# Shaping a nanobody against a KTSC domain protein

The starting design was a 125-residue nanobody set against a KTSC domain-containing protein from Thiopseudomonas alkaliphila. All structures and binding effects here were computed from modelled interfaces, and none was measured.

Target sequence: MSAIKWRPVRGAHNVFETDRGYIVAKVNVAEKYVYTVTAPGAKESFAYLGSREEVVKVIEEHMKGEAE

Starting nanobody: QVQLVESGGGLVQAGGSLRLACIASGRISSDGSMAWFRQAPGKEREFVAAIIFIIGATYYGESVKGRFTISRDNAKNTVYLQMNRLKPEDTAVYFCAATQGLATFYRRPERYDFWGQGTQVTVSS

The predicted pose of the binder on its target:
């Protein structure tokens, strides 16, 4: 699988759209960074993660589940 | 090590309300999560509700959305499930579940490390 690329969402601070259509928000809560991940077309996040590496892993896992 | 104990189950008539509590003994990290699942006889466990501690986000199974509310008492290491407008199909054993750290796929029971023994909820017609 090629590397997942992130692009900033226009007009939004700390929100990114991946090249696979996932929305990733990076928020600072209780002095920690938390990444929220929302699948393409979904209205709620399915995962909350502490690192960019974990975000990539969970997106890959989610895409694999969708293909089945 | 975390132990979870559910309470508040019982018998109620349709249209009634119950409030379940799940008390955690031991520490759940501030970025942990807790959830409620339920299991009716002959069925697989069904996701009911989850709360993601660090964000305060709450999520609900489709069959309970608008009727059930999950909440957390920040001071008491306790999570509640307020169940309103109960229906006979809500009859099940309700399980509390928890995991340390940030939640992934929080609707999936295998993502939770700690489980209570369950409390029976029976809704009569």
């Amino acid at each position: 699988m090629s590397a997942i690329k992130w692009r900033p969402v226009r007009g939004a601070h700390n929100v990114f759209e991946t090249d696979r259509g996932y929305i990733v928000a990076k928020v600072n809560v209780a002095e920690k960074y938390v990444y929220t991940v929302t699948a393409p077309g979904a209205k709620e996040s399915f995962a909350y993660l502490g690192s960019r590496e974990e975000v990539v892993k969970v997106i890959e896992e989610h895409m694999k589940g969708e293909a089945e | 090590q975390v132990q979870l104990v559910e309470s508040g189950g019982g018998l109620v008539q349709a249209g009634g309300s119950l409030r379940l509590a799940c008390i955690a003994s031991g520490r759940i990290s501030s970025d942990g999560s807790m959830a409620w699942f339920r299991q009716a006889p002959g069925k697989e466990r069904e996701f009911v509700a989850a709360i993601i501690f660090i964000i305060g986000a709450t999520y609900y199974g489709e069959s309970v959305k608008g009727r059930f509310t999950i909440s957390r008492d920040n001071a008491k290491n306790t999570v509640y499930l307020q169940m309103n407008r109960l229906k006979p199909e809500d009859t099940a054993v309700y399980f509390c579940a928890a995991t340390q750290g940030l939640a992934t796929f929080y609707r999936r029971p295998e993502r939770y490390d700690f489980w209570g023994q369950g409390t029976q909820v029976t809704v009569s017609s």

Numbering runs sequentially along each chain, without an antibody scheme. Target residues are labelled as such, and all others belong to the nanobody.

CDR2 lay against target strand residues V29, K32 and Y48. CDR3 made backbone hydrogen bonds to target F46 and Y48 and reached the helix bearing target V58. Salt bridges linked D31 in CDR1 to target K32, and CDR3 arginines to target E44 and E61.

Each mutant was compared with the parent sequence, the best design so far, and replaced it only if predicted affinity increased.

## 1. I52L and Y106R

In CDR2, I52 rested on target Y48. In CDR3, Y106 lay against target S45 and F46 and hydrogen-bonded to target E44 and the S45 backbone. Predicted affinity decreased. The mutant could not be placed reliably, leaving the cause unresolved.

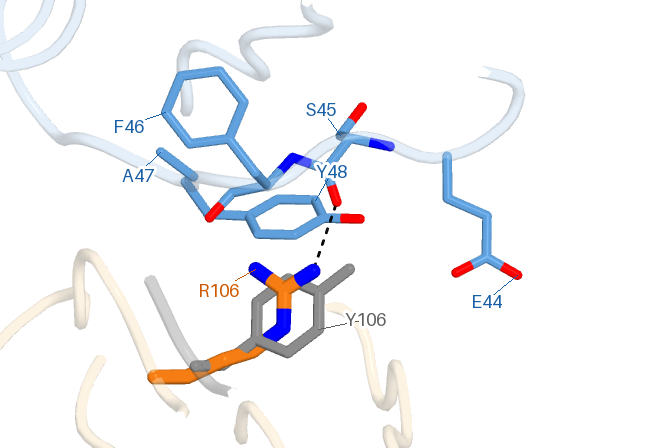
Y106R near target E44 to Y48, with the old side chain gray, the new one orange and target residues blue. Throughout, dashed lines are the polar contacts of just the one model drawn; the text follows the consensus of the predictions, so the two can differ.

## 2. I55L

I55 in CDR2 touched target V29 and Y48. With leucine, predicted affinity held steady. Both contacts survived, so either branching pattern seemed to suit this nonpolar surface.

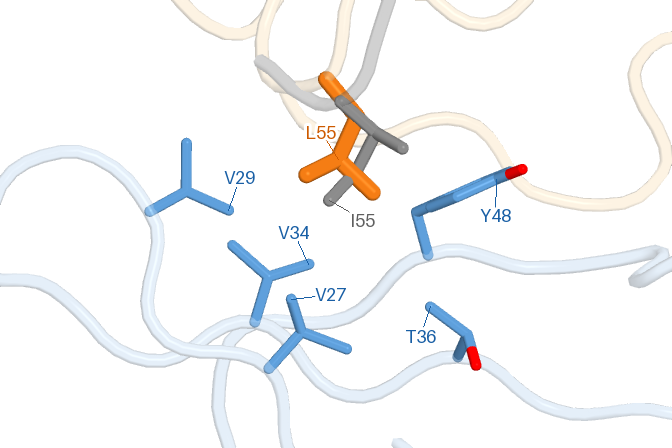
I55L with target V29, V34 and Y48.

## 3. I54N

The neighbouring I54 leaned on target V29 and K32. This change decreased predicted affinity, and no dependable binding mode emerged. A polar amide was probably a poor partner for valine and the hydrocarbon stem of lysine.

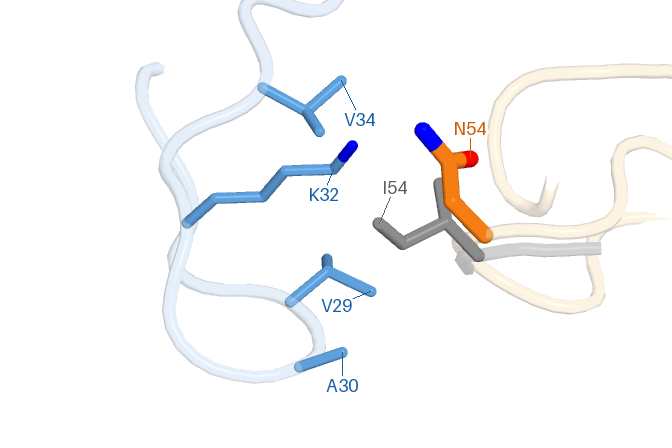
I54N with target V29, K32 and V34.

## 4. A57I and Y59H

In CDR2, A57 only grazed target Y48, while Y59 lay against target E44 and Y48 and hydrogen-bonded to the latter. Predicted affinity increased, and this mutant became the parent sequence.

I57 now packed against target Y48, H59 hydrogen-bonded to both target E44 and Y48, and framework K65 gained a salt bridge to target E44. The richer polar network may have helped, though the pair alone could not show which change mattered.

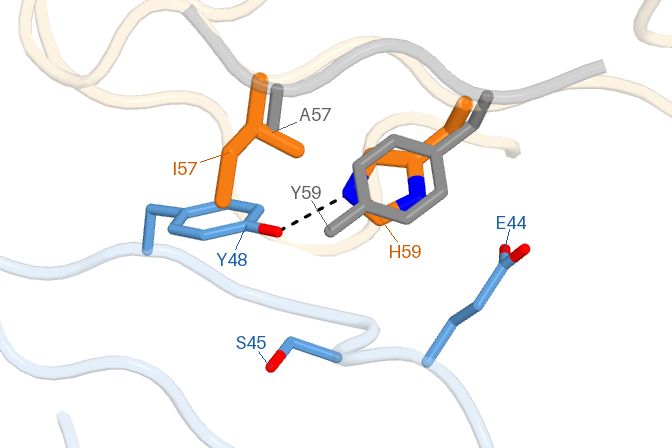
Y59H and A57I with target E44, S45 and Y48.

## 5. A103S

A103 in CDR3 made a backbone hydrogen bond with target Y48. Serine increased predicted affinity and was carried forward.

S103 itself only brushed target Y48, L49 and E54, but the loop shifted: T104 took over the backbone bond to target Y48, and L102 gained one to target G50. The benefit probably came from this new alignment along the strand.

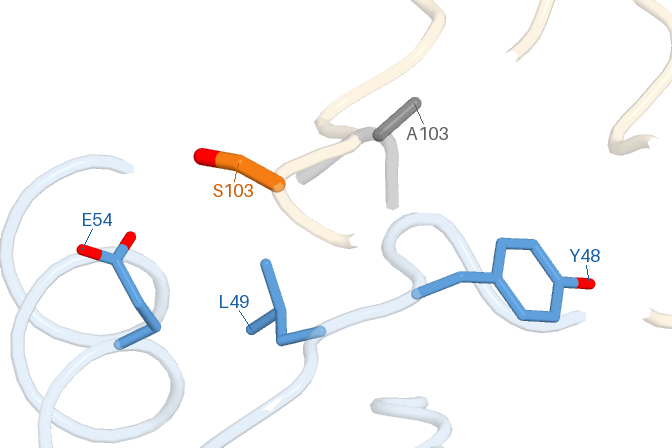
A103S with target Y48, L49 and E54, the old binder laid onto the new pose.

## 6. T104I and Y106Q

T104 held the backbone bond to target Y48. Y106 lay across target S45, F46 and Y48 and bonded to the backbone of the first two. A large increase in predicted affinity made this mutant the parent sequence.

I104 kept its backbone bond, and the slimmer Q106 still hydrogen-bonded to the target S45 backbone and touched target F46. Between them, F105 gained packing on target A47 and L49, while R111 lost its salt bridge to target E61. Better seating of F105 was a plausible reason, but neither change could be credited alone.

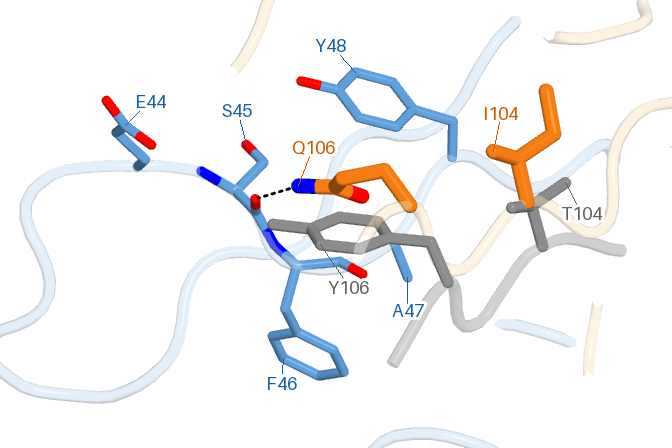
Y106Q and T104I with target E44 to Y48.

## 7. D31K and Q106Y

D31 paired with target K32, and Q106 contacted target S45 and F46. Predicted affinity decreased sharply. K31 lay against target K32, replacing attraction with like charges, and with tyrosine back at 106, F105 lost target L49. Either effect could have contributed.

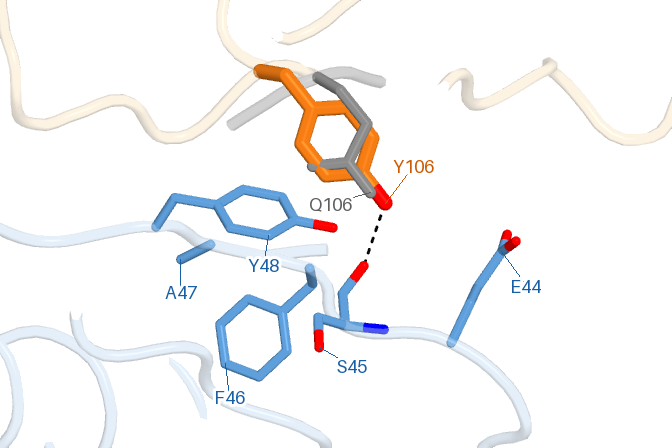
Q106Y with target E44 to Y48.

## 8. I54F

I54 by now touched target V29, K32 and V34. Phenylalanine decreased predicted affinity. It met the same residues, so the contacts gave no explanation. Taken with I54N, the result suggested a need for both nonpolar character and a compact shape.

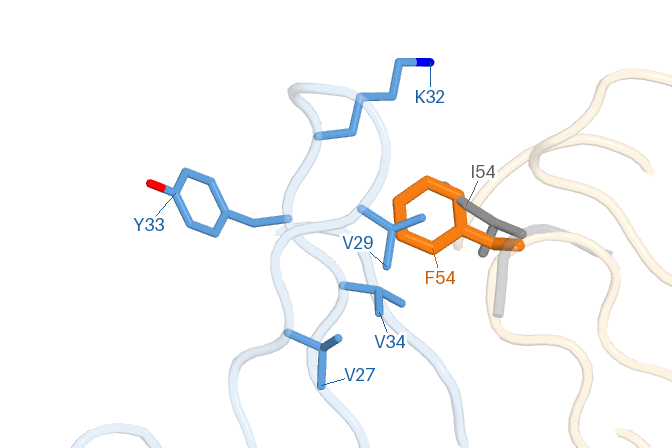
I54F with target V29, K32 and V34.

## 9. I54R and I55F

I54 covered target V29, K32 and V34, and I55 met target Y48. Predicted affinity decreased greatly, and the mutant's placement was uncertain. Arginine beside target K32 may have been repelled, or the larger side chains may have crowded the site.

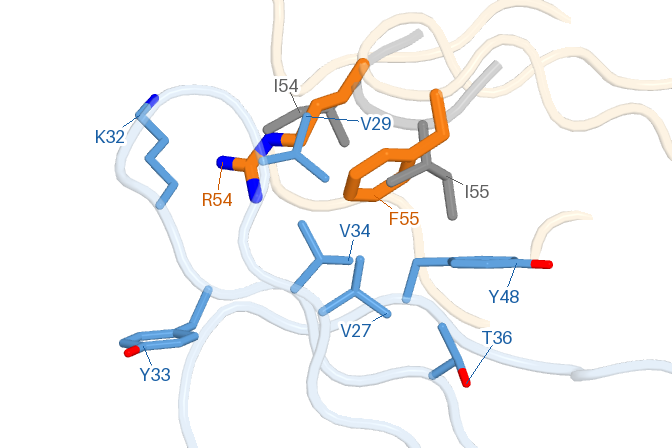
I55F and I54R with target V29, K32, V34 and Y48, the mutant laid onto the earlier design's pose.

## 10. I57A

I57 rested against target Y48. Restoring alanine left predicted affinity essentially unchanged. A57 also reached that ring, so bulk seemed unnecessary here, hinting that Y59H had mattered more in mutant 4.

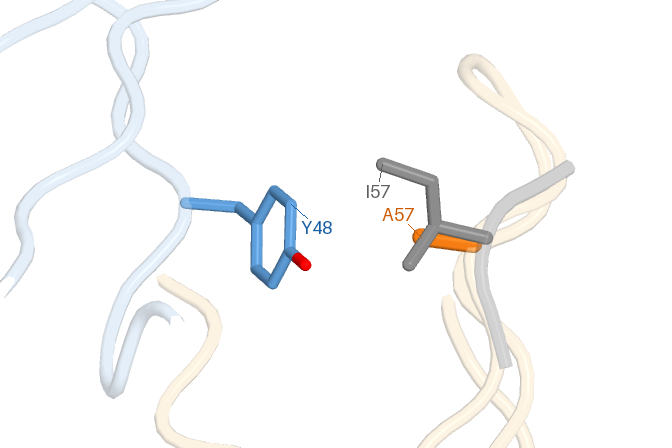
I57A with target Y48.

## 11. L102M

L102 in CDR3 packed against target V34, L49 and G50, with a backbone bond to the glycine. Predicted affinity stayed about level. Methionine preserved all of this and also touched target Y48, apparently serving as an equivalent flexible, nonpolar filler.

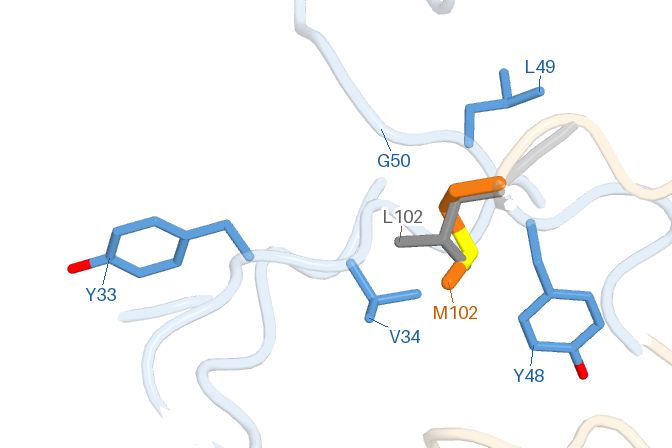
L102M with target V34, Y48, L49 and G50.

## 12. S103G and I104L

In the parent sequence, S103 hydrogen-bonded to target E54 on the helix, and I104 to the target Y48 backbone. The pair caused a steep decrease in predicted affinity.

Glycine had no hydroxyl to offer and bonded to the target Y48 backbone, as did L104. L102 lost its bond to target G50, and F105 lost target A47 and L49. The loop had probably slipped partway toward its starting alignment.

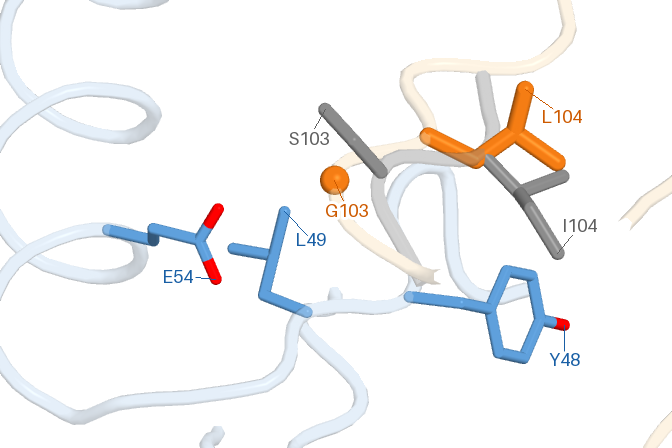
I104L and S103G with target Y48, L49 and E54.

## 13. I104E

I104 met the target through its backbone bond to Y48. With glutamate, predicted affinity decreased markedly. E104 lay on target A47 and V58, close to the like charge of target E61. The bond to target Y48 moved back to position 103, and L102 lost its bond to target G50. Repulsion and the shifted loop were both likely costs.

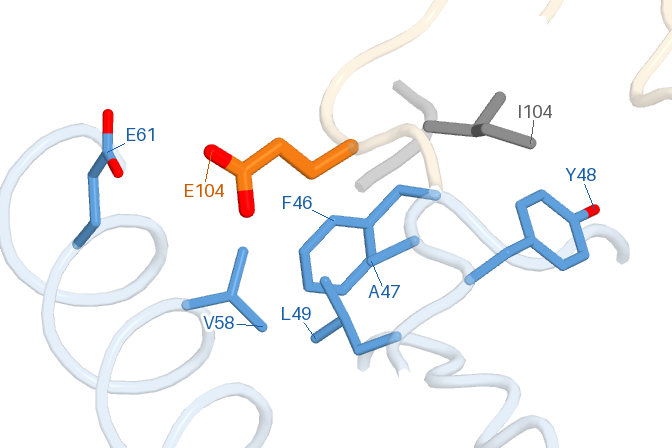
I104E with target A47, Y48, V58 and E61.

## 14. I55D and I104A

Both isoleucines engaged target Y48, I55 by packing and I104 through the backbone. A large decrease in predicted affinity followed. D55 made little contact, A104 settled on target A47 and V58, and S103 took the backbone bond. I57 and H59 also stopped packing on target Y48, suggesting that both loops had been disturbed.

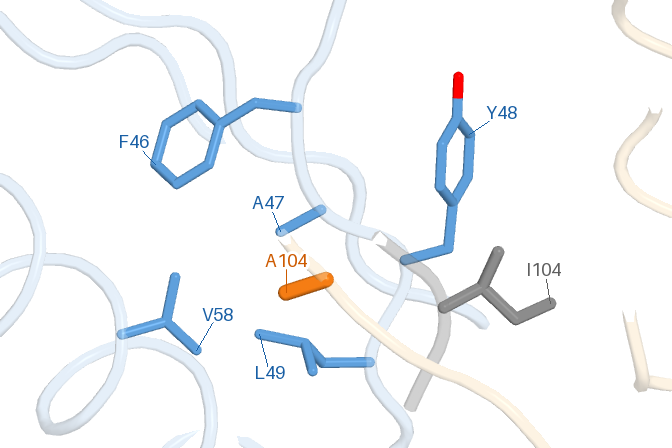
I104A with target A47, Y48 and V58.

## 15. D31M

D31 formed the salt bridge to target K32. Predicted affinity decreased with methionine. M31 touched target L49 instead, and I54 lost target K32. The charge pair may have held that lysine against CDR2, a role that nonpolar packing did not replace.

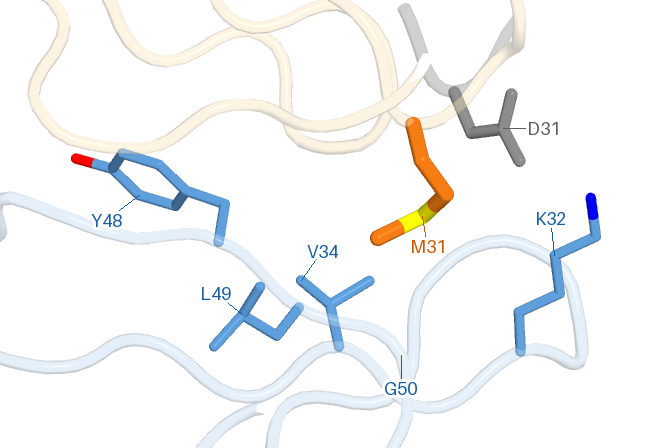
D31M with target K32, V34 and L49.

## 16. I104P and R107S

I104 bonded to the target Y48 backbone, and R107 in CDR3 paired with target E44. Predicted affinity decreased substantially. P104 lay on target L49 and V58, but proline has no backbone NH to donate, and S107 found no lasting partner. The bonds to target G50 and E54 also vanished, so the damage probably spread along the loop.

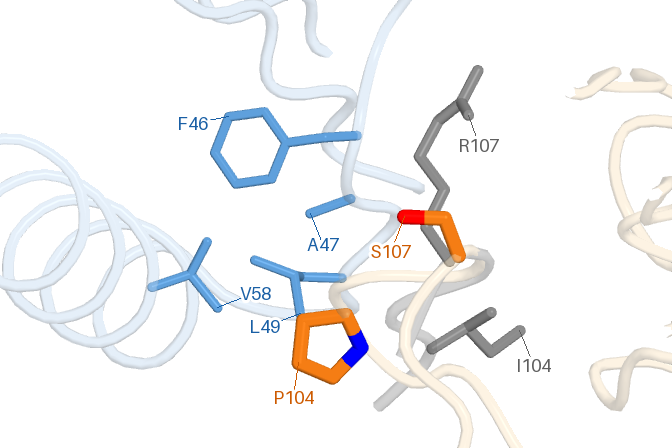
I104P and R107S with target A47, L49 and V58, the old binder laid onto the new pose.

## 17. D31W and I52M

D31 paired with target K32, and I52 touched target Y48. Here predicted affinity decreased strongly. M52 kept its contact, while W31 covered target K32 and V34 without a salt bridge. L102 lost target V34 and its bond to target G50, perhaps displaced by the large indole.

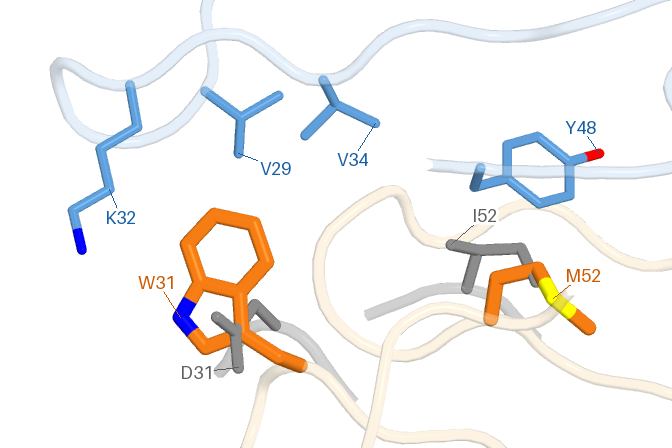
D31W and I52M with target V29, K32, V34 and Y48.

## 18. L102Y and I104V

L102 sat among target V34, L49 and G50, and I104 bonded to target Y48. The decrease in predicted affinity was large. V104 retained its backbone bond, but Y102 merely packed on target G50. A rigid ring may have fitted poorly where leucine and methionine had sat, though valine's share remained unknown.

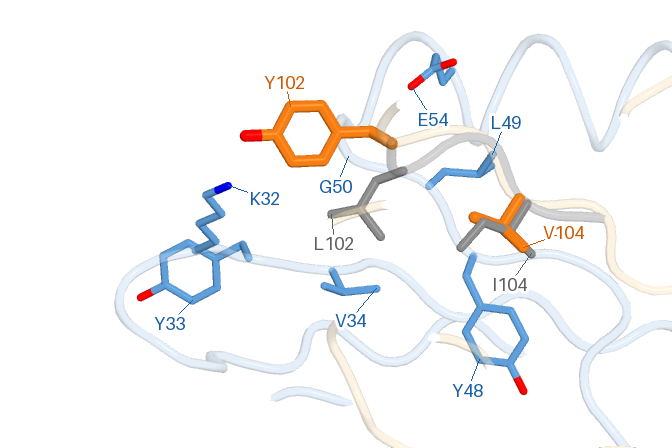
L102Y and I104V with target V34, Y48, L49 and G50.

## 19. L102H and F105D

L102 contacted target V34, L49 and G50, and F105 contacted target F46, A47, L49 and V58. Predicted affinity decreased heavily. H102 touched target Y48 and L49 and hydrogen-bonded to target E54, but lost target V34 and G50. D105 made only a backbone bond to target F46. The new polar bonds probably could not repay the lost nonpolar packing.

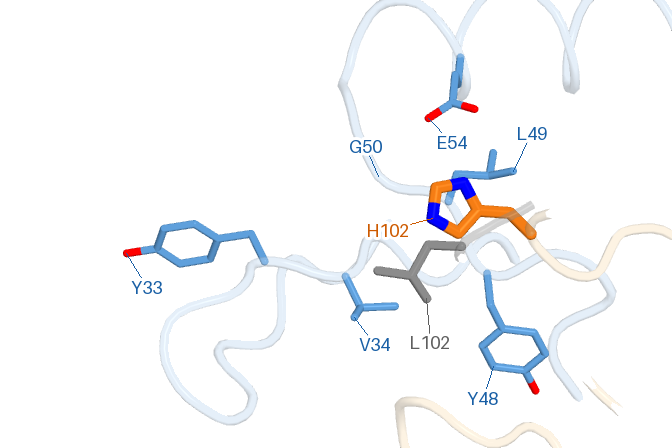
L102H with target V34, L49, G50 and E54.

## What the predictions favor

Mutant 6 was the best design overall. It carried A57I, Y59H, A103S, T104I and Y106Q, with a confidently modelled interface and far higher predicted affinity than the start.

Final nanobody: QVQLVESGGGLVQAGGSLRLACIASGRISSDGSMAWFRQAPGKEREFVAAIIFIIGITHYGESVKGRFTISRDNAKNTVYLQMNRLKPEDTAVYFCAATQGLSIFQRRPERYDFWGQGTQVTVSS

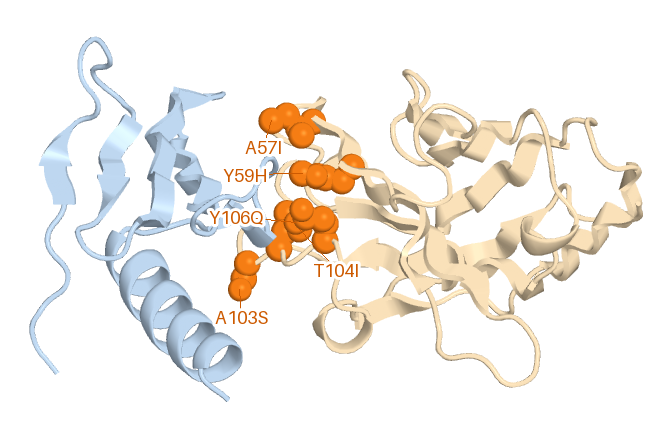
The final complex, with the target pale blue, the binder pale orange and side chains that differ from the start as orange spheres.

The predictions favored a CDR3 aligned along the target strand, with backbone bonds from 102 to target G50 and from 104 to target Y48. That arrangement went with leucine or methionine at 102, serine at 103 facing target E54, isoleucine at 104 and glutamine at 106. F105 covered the nonpolar patch between strand and helix.

In CDR2, they favored isoleucine at 54 against target V29, K32 and V34. Position 55 accepted isoleucine or leucine near target Y48, and 57 accepted isoleucine or alanine. Polar partners completed the interface: D31 for target K32, and H59, K65 and R107 for target E44.

The clearest changes to avoid were removing the acid at 31, placing an amide or aromatic ring at 54, and introducing an acid at 104 near target E61. Rings at 102, aspartate at 55 or 105, and proline at 104 also looked unfavorable, though each was tested only alongside another change.